Interviewer: How does a nanobody grip a mostly helical surface where leucine, alanine and valine lie among polar and charged side chains? It has to cover the greasy parts without leaving the polar ones short of partners. The target here is a bacterial HTH gntR-type domain-containing protein.

Target sequence: MLNKTLVPQSVAREIQTMIQTGQLKAGEKIPSQREFSQKFGISRASLREALLTLETLGLLKTEAGRGTFVAGSGDRNQANHMAPWRYSDSYSAFDVFQTRILLEGEIARLSAGRLTQLQLENMEAATRVMEQSWDNQDLLANVEADLQFHKTIVSACSNAMLKALYQTVRDQLTETQRQPIPITDPERMTHSIAEHRRIIAALRANDAQAARSEMEAHIRNTARCAGLSP

Starting nanobody: EVQLVESGGGLVQPGRSLTLSCAASGFSVSSYNVGWYRQAPGKQRELVAAILGESAAYADSVKGRFTISRDNAKNSIYLQMNSLRPEDTALYYCAAENFSTGETYWGQGTQVTVSS

Co-folded model of the target and the binder:
């Protein structure tokens, strides 16, 4: 069946499924980008984005001059350092985490009391997806849910210029949310879920200072698990 | 005019199935977080199922029994409800929230009654 609307996310999900079902085995070299792009009927740029996403998640690893391979469980479990950083030529992960703390903390403060009941329930649903996807080893869904949680908060921000600024740098900021920190520290996911619930509670209670503090703490805790202290 | 219109509700015996449909007009559901919510008499409205991006979330009480889906070509949202129980009796609402603006829409609801 031809899928003429395949986007990088759809390709990444197909490859994750192949890994989960054993069609691509740990340590196996994946087919060339040319072969894969022909198989999925998409541009090589879109495939490259999907492969970068999977590498950032720790499902793939690239060995210079040798190609890209399916990561083994040891590779994921012992990765206490940042995975390859998509924007390393532009910004350090440290700089991005510092920027996230500043912008997302203030955005959370300005969003307190402005979220609709639907938005608050969507944030709870995203938190449930994070929990369920972690239990099912669906790392793509886990990251997508985390991204949606934060995006909902941004959408309620009362300062239109700050919201526009966030959108301008969104791709750079959200790349830190794709890191395999939950893989390397299983208890981090449990703590992250609890942190998400505290942020929701602060926003629901219209407690702007708590919303800022909980968001800042959440981002700092994520950075600390990656060995950073922004 | 922006609308979400639910259909498919009704009276059903325990253990049976229903499919709820929600037709959207005036906007595209492809740019929205979408969901099904329910409110039983005397209770607060609660989340049943939602699609956030490409991922679905379910309330614990319906997980494994209900399935949410979105058909962007038909601009519609569905809830397949299997193994229905009397506690699933409620007014079911379709809802959509724009990813970027936070703009939200609610349907008027469709009644599901599960009774022997």
């Amino acid at each position: 069946m031809l899928n003429k609307t395949l986007v990088p996310q759809s390709v990444a999900r197909e490859i994750q499924t192949m890994i989960q079902t054993g069609q691509l085995k740990a340590g196996e070299k994946i087919p060339s980008q040319r072969e894969f792009s022909q198989k999925f009927g998409i541009s090589r740029a879109s495939l490259r984005e999907a492969l970068l996403t999977l590498e950032t998640l720790g499902l793939l690893k690239t060995e210079a001059g040798r190609g890209t391979f399916v990561a083994g469980s040891g590779d994921r479990n012992q990765a206490n350092h940042m995975a390859p950083w998509r924007y390393s030529d532009s910004y350090s992960a440290f700089d991005v985490f510092q920027t996230r703390i500043l912008l997302e903390g203030e955005i959370a403060r300005l969003s307190a009391g402005r979220l609709t009941q639907l938005q608050l329930e969507n944030m709870e649903a995203a938190t449930r997806v994070m929990e369920q996807s972690w239990d099912n080893q669906d790392l793509l869904a886990n990251v997508e849910a985390d991204l949606q949680f934060h995006k909902t908060i941004v959408s309620a921000c009362s300062n239109a210029m700050l919201k526009a600024l966030y959108q301008t740098v969104r791709d750079q900021l959200t790349e830190t949310q794709r890191q395999p920190i939950p893989i390397t520290d299983p208890e981090r996911m449990t703590h992250s879920i609890a942190e998400h619930r505290r942020i929701i509670a602060a926003l629901r209670a219209n407690d702007a200072q708590a919303a800022r503090s909980e968001m800042e703490a959440h981002i700092r805790n994520t950075a600390r698990c990656a060995g950073l202290s922004p | 005019e922006v609308q979400l219109v639910e259909s498919g509700g009704g009276l059903v015996q325990p253990g049976r199935s229903l499919t709820l449909s929600c037709a959207a007009s005036g906007f595209s559901v492809s740019s929205y977080n979408v969901g099904w919510y329910r409110q039983a008499p005397g209770k607060q409205r609660e989340l049943v199922a939602a699609i956030l991006g490409e991922s679905a979330a379910y309330a614990d009480s319906v997980k494994g029994r209900f399935t949410i889906s979105r058909d962007n070509a038909k601009n519609s949202i569905y809830l397949q409800m299997n193994s229905l129980r009397p506690e699933d009796t409620a007014l079911y609402y379709c809802a959509a929230e724009n990813f970027s603006t936070g703009e939200t829409y609610w349907g008027q609801g469709t009644q599901v009654t599960v009774s022997s």

Designer: Every gain, loss or tie I describe is a computed estimate rather than a measurement, as is every structure. Numbering runs sequentially along each chain, with no antibody scheme. Each round edits the best design so far, which I call the reference.

Interviewer: The first round is T101L, in the binder's CDR3, where threonine only grazes target S155. Would it make the binder better?

Designer: Probably not; predicted binding looks worse. The variant has no reliable pose, and so faint an original contact does not explain the loss.

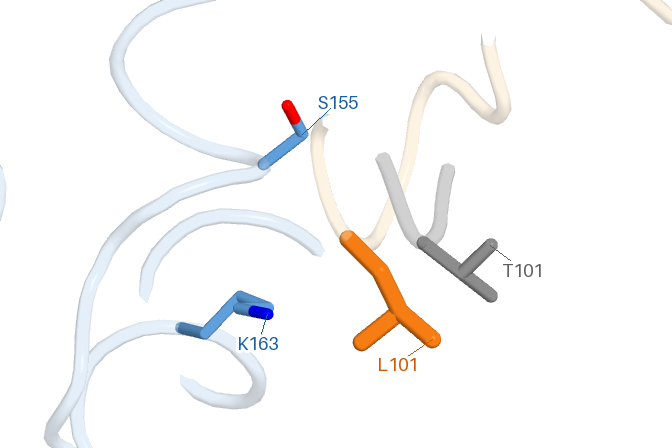
T101L laid onto the earlier design's pose, with the old side chain gray, the new one orange, and target S155 and K163 blue. Throughout, dashed lines are the polar contacts of just the one model drawn; some don't hold up in repeat predictions, and the text doesn't count them.

Interviewer: Binder L52, in CDR2, rests against target N122, A125 and A126. Does L52K retain, exceed or fall short of the reference's binding?

Designer: It falls far short in the prediction, with no dependable placement. Leucine covers a small, largely nonpolar stretch of helix, where lysine would probably bury an unpaired charge.

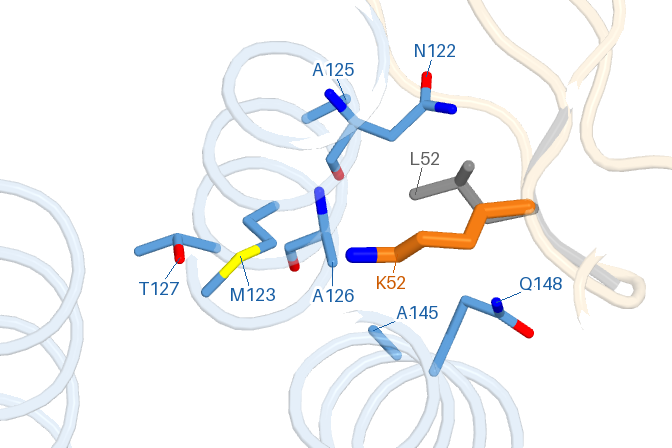
L52K overlaid on the earlier pose, near target N122, A125 and A126.

Interviewer: Is L52S, which puts serine against those same three residues, expected to increase affinity?

Designer: No; a large decrease is expected. Its contacts are uncertain, but serine is probably too short and polar to cover the target's two alanines.

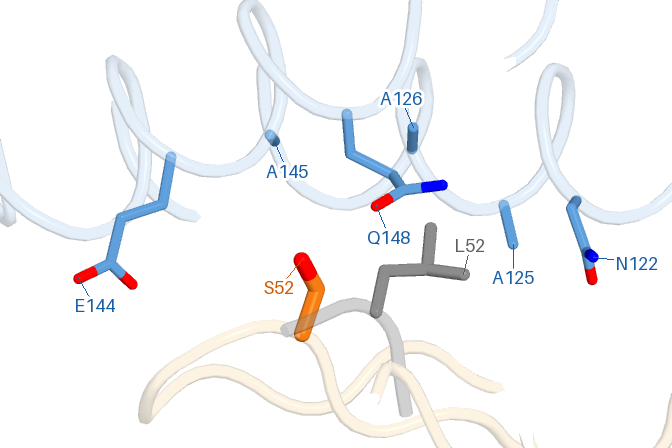
L52S with target N122, A125, A126 and Q148.

Interviewer: Also in CDR2, binder S55 hydrogen-bonds to target E144. In which direction does S55K push binding?

Designer: Sharply downward, by prediction, and no trustworthy pose emerges. A nearby glutamate does not guarantee a salt bridge: lysine may simply be too long for a spot that serine fits.

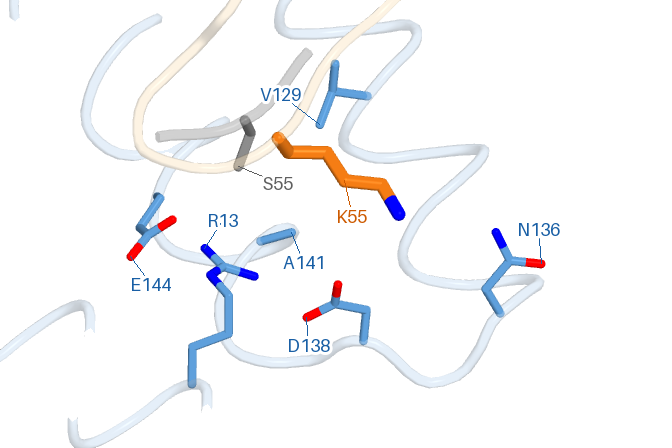
S55K with target R13, V129, D138 and E144.

Interviewer: Binder E97, in CDR3, lies against target L118 and Q119 and hydrogen-bonds to N122. Is binding diminished in the E97Q variant?

Designer: No, predicted binding is about the same, so the starting design remains the reference. Glutamine keeps the bond to target N122, and its packing shifts to that residue. This suggests the negative charge is dispensable here.

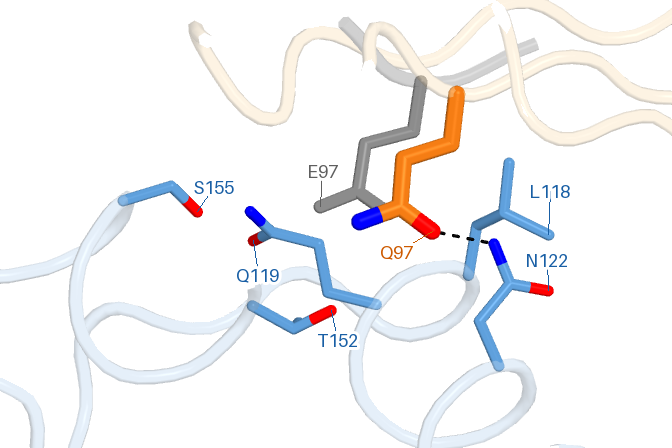
E97Q with target L118, Q119 and N122.

Interviewer: Binder A57, in CDR2, touches target A125 and V129. Would A57P improve the binder?

Designer: Probably not; it looks far worse, with no settled pose in the prediction. Proline restricts the backbone and removes an amide hydrogen, so it may distort the segment that meets the target helix.

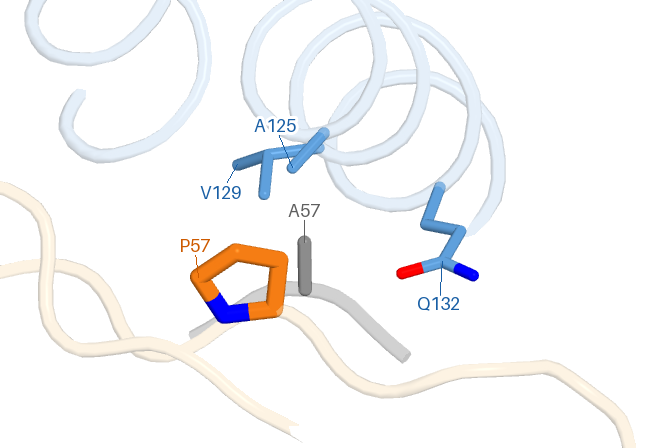
A57P with target A125, V129 and Q132.

Interviewer: Back to binder L52, on target N122, A125 and A126. Does L52F match, beat or trail the reference?

Designer: It is predicted to trail, though by less than lysine or serine. I have no firm contacts for it. Phenylalanine keeps the nonpolar character, but its broad ring may fit less well than a branched chain.

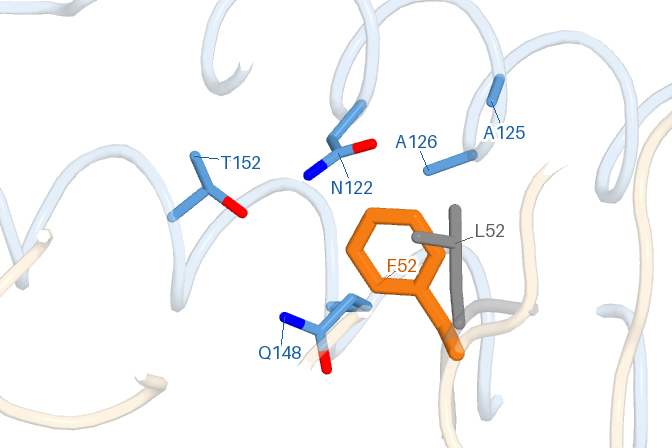
L52F laid onto the earlier pose, beside target N122, A125 and A126.

Interviewer: And is L52H, on that same patch, expected to raise affinity?

Designer: No; a steep drop is expected, again without a reliable pose. Histidine plausibly combines an awkward ring with unwelcome polarity. Leucine stays.

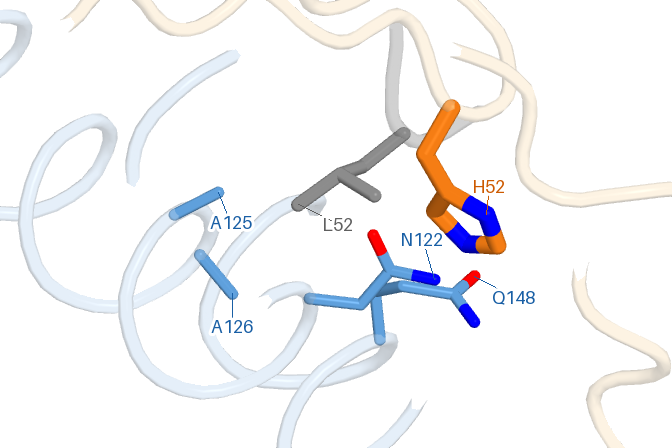
L52H superimposed on the earlier pose, with target N122, A125, A126 and Q148.

Interviewer: Binder G102, in CDR3, just brushes target Q119 and S155. Which way does G102D move binding?

Designer: Far downward, as computed. The variant cannot be placed with confidence, and those light contacts explain little. The loop may need glycine's backbone freedom, or may lack room for a charged side chain.

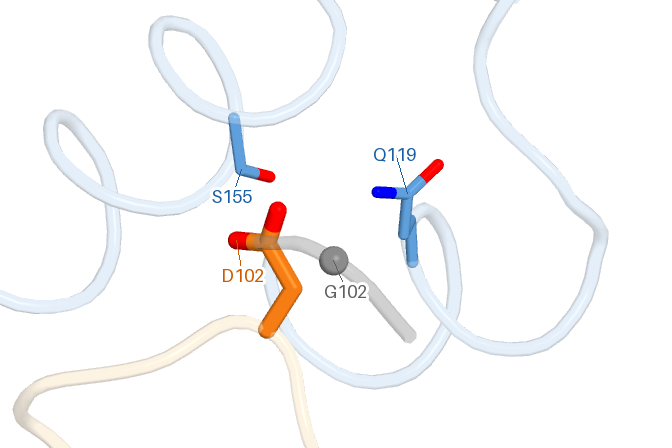
G102D with target Q119 and S155.

Interviewer: At the base of CDR3, binder A95 sits against target L118. Does A95I diminish binding?

Designer: Yes, predicted binding is greatly diminished, and the pose is uncertain. Binder Y37, E97, T104 and W106 also surround that leucine, so isoleucine probably takes up space it needs.

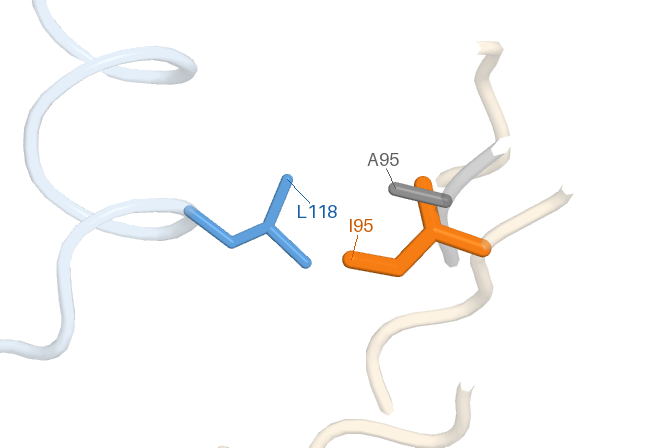
A95I with target L118.

Interviewer: S55R replaces the binder serine that bonds to target E144. Would arginine make the binder better?

Designer: Probably not; it looks worse in the prediction, though less so than lysine. No clear pose accounts for that difference. Both results suggest that long, positive side chains suit this position poorly.

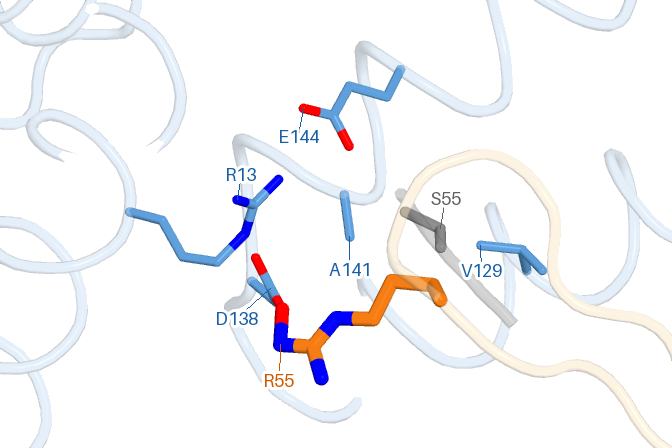
S55R with target R13, V129, A141 and E144.

Interviewer: Binder T104, in CDR3, leans on target L118. Does T104E retain, exceed or fall short of the reference's binding?

Designer: It exceeds it by a wide predicted margin and becomes the reference. Glutamate still touches target L118, and now also lies against T116, in a loop, and hydrogen-bonds to it. Its methylene groups likely preserve the packing while its carboxylate reaches a partner that threonine could not.

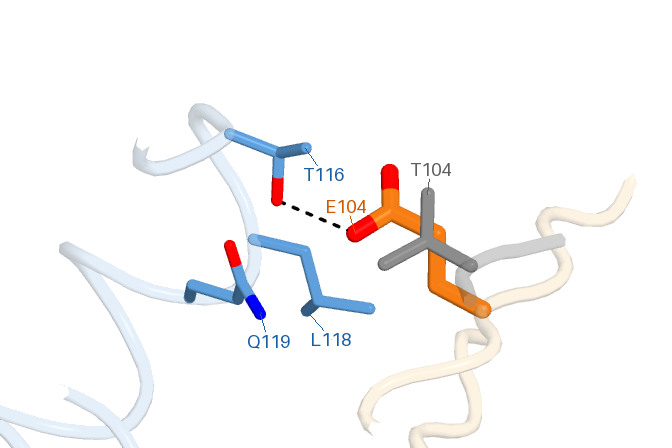
T104E with target T116, L118 and Q119.

Interviewer: In the same binder loop, F99 contacts target K151. Is F99V expected to increase affinity?

Designer: Yes, an increase is expected, and it joins T104E in the reference. Valine meets both K151 and T152 on the target, and binder S100 gains a hydrogen bond to K151. The smaller side chain may let the loop settle closer to the helix.

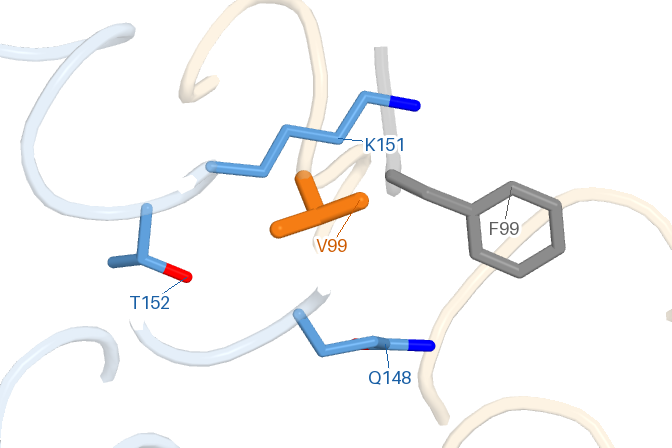
F99V with target Q148, K151 and T152.

Interviewer: Binder N33, in CDR1, hydrogen-bonds to target Q148. In which direction does N33T push binding?

Designer: Nowhere much; predicted binding stays put, and the reference keeps asparagine. Threonine holds the same bond and touches target N122, while binder L52 and V99 gain contact with target Q148. Extra contacts need not add up to an advantage.

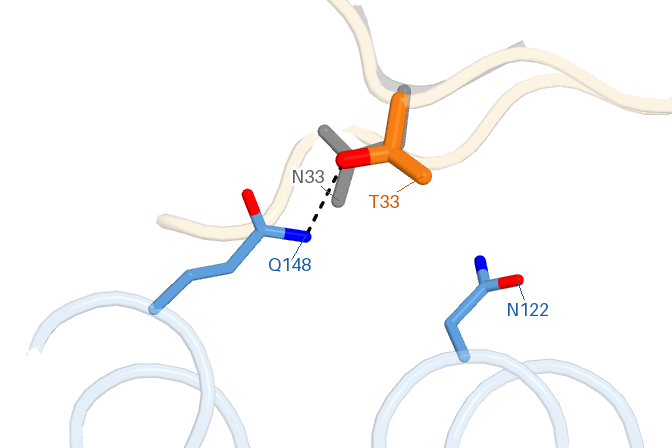
N33T with target N122 and Q148.

Interviewer: In the current reference, binder E97 hydrogen-bonds to target N122. Is binding diminished by E97L?

Designer: No; it is predicted to be enhanced, and the edit is kept. Leucine gives up that bond but nestles against target L118, Q119 and N122. Binder N33 now bonds to target N122, and the backbone of binder V99 to target S155, while binder S100 loses its bond to target K151. My inference is that leucine improves the packing while N33 satisfies the polar partner left behind.

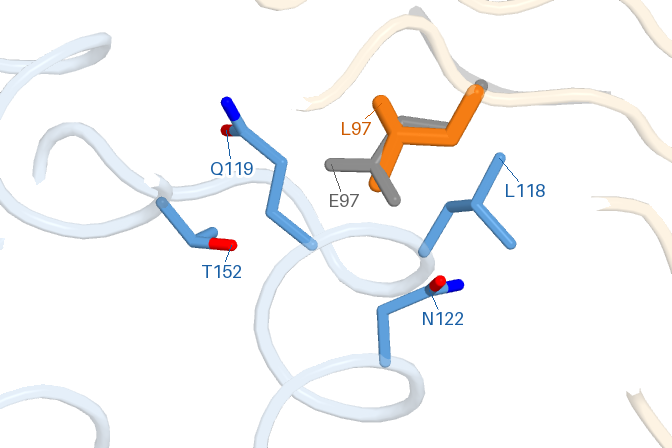
E97L with target L118, Q119, N122 and T152.

Interviewer: Which design comes out best overall?

Designer: The one carrying T104E, F99V and E97L. Its predicted binding is far better than the start's, and its interface is modelled with confidence.

Final sequence: EVQLVESGGGLVQPGRSLTLSCAASGFSVSSYNVGWYRQAPGKQRELVAAILGESAAYADSVKGRFTISRDNAKNSIYLQMNSLRPEDTALYYCAALNVSTGEEYWGQGTQVTVSS

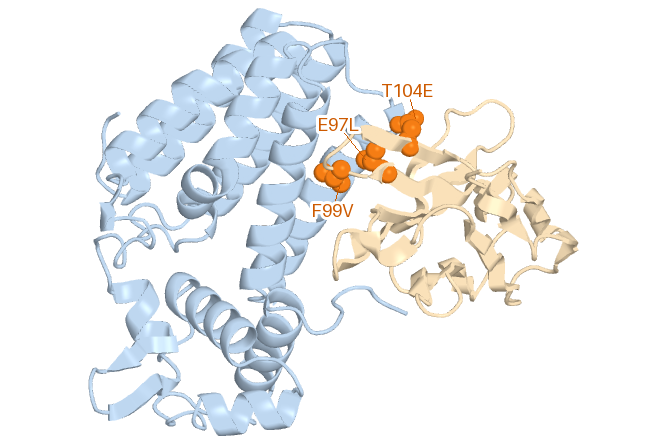
The whole final complex, with the target pale blue, the binder pale orange, and the side chains changed by E97L, F99V and T104E as orange spheres.

Interviewer: So what does this target want from a binder?

Designer: The predictions favor a snug enclosure for target L118, built from binder Y37, A95, L97, E104 and W106. Within it they prefer a small residue at 95, leucine at 97, and glutamate at 104 to reach target T116. They also favor modest aliphatic side chains against the helices: binder L52 and A57 over target A125, and binder V99 on target K151 and T152.

Polar partners complete the modelled interface. Binder N33 and Y37 hydrogen-bond to target N122, and N33 also to Q148. Target R128 takes a salt bridge from binder D60 and a backbone bond from binder Y58, though no round tests those two.

The predictions argue against polar, charged or aromatic replacements at binder position 52, long positive side chains at 55, proline at 57, bulk at 95, leucine at 101 and aspartate at 102. They favor nonpolar side chains sized to the space, with hydrogen-bond partners close by.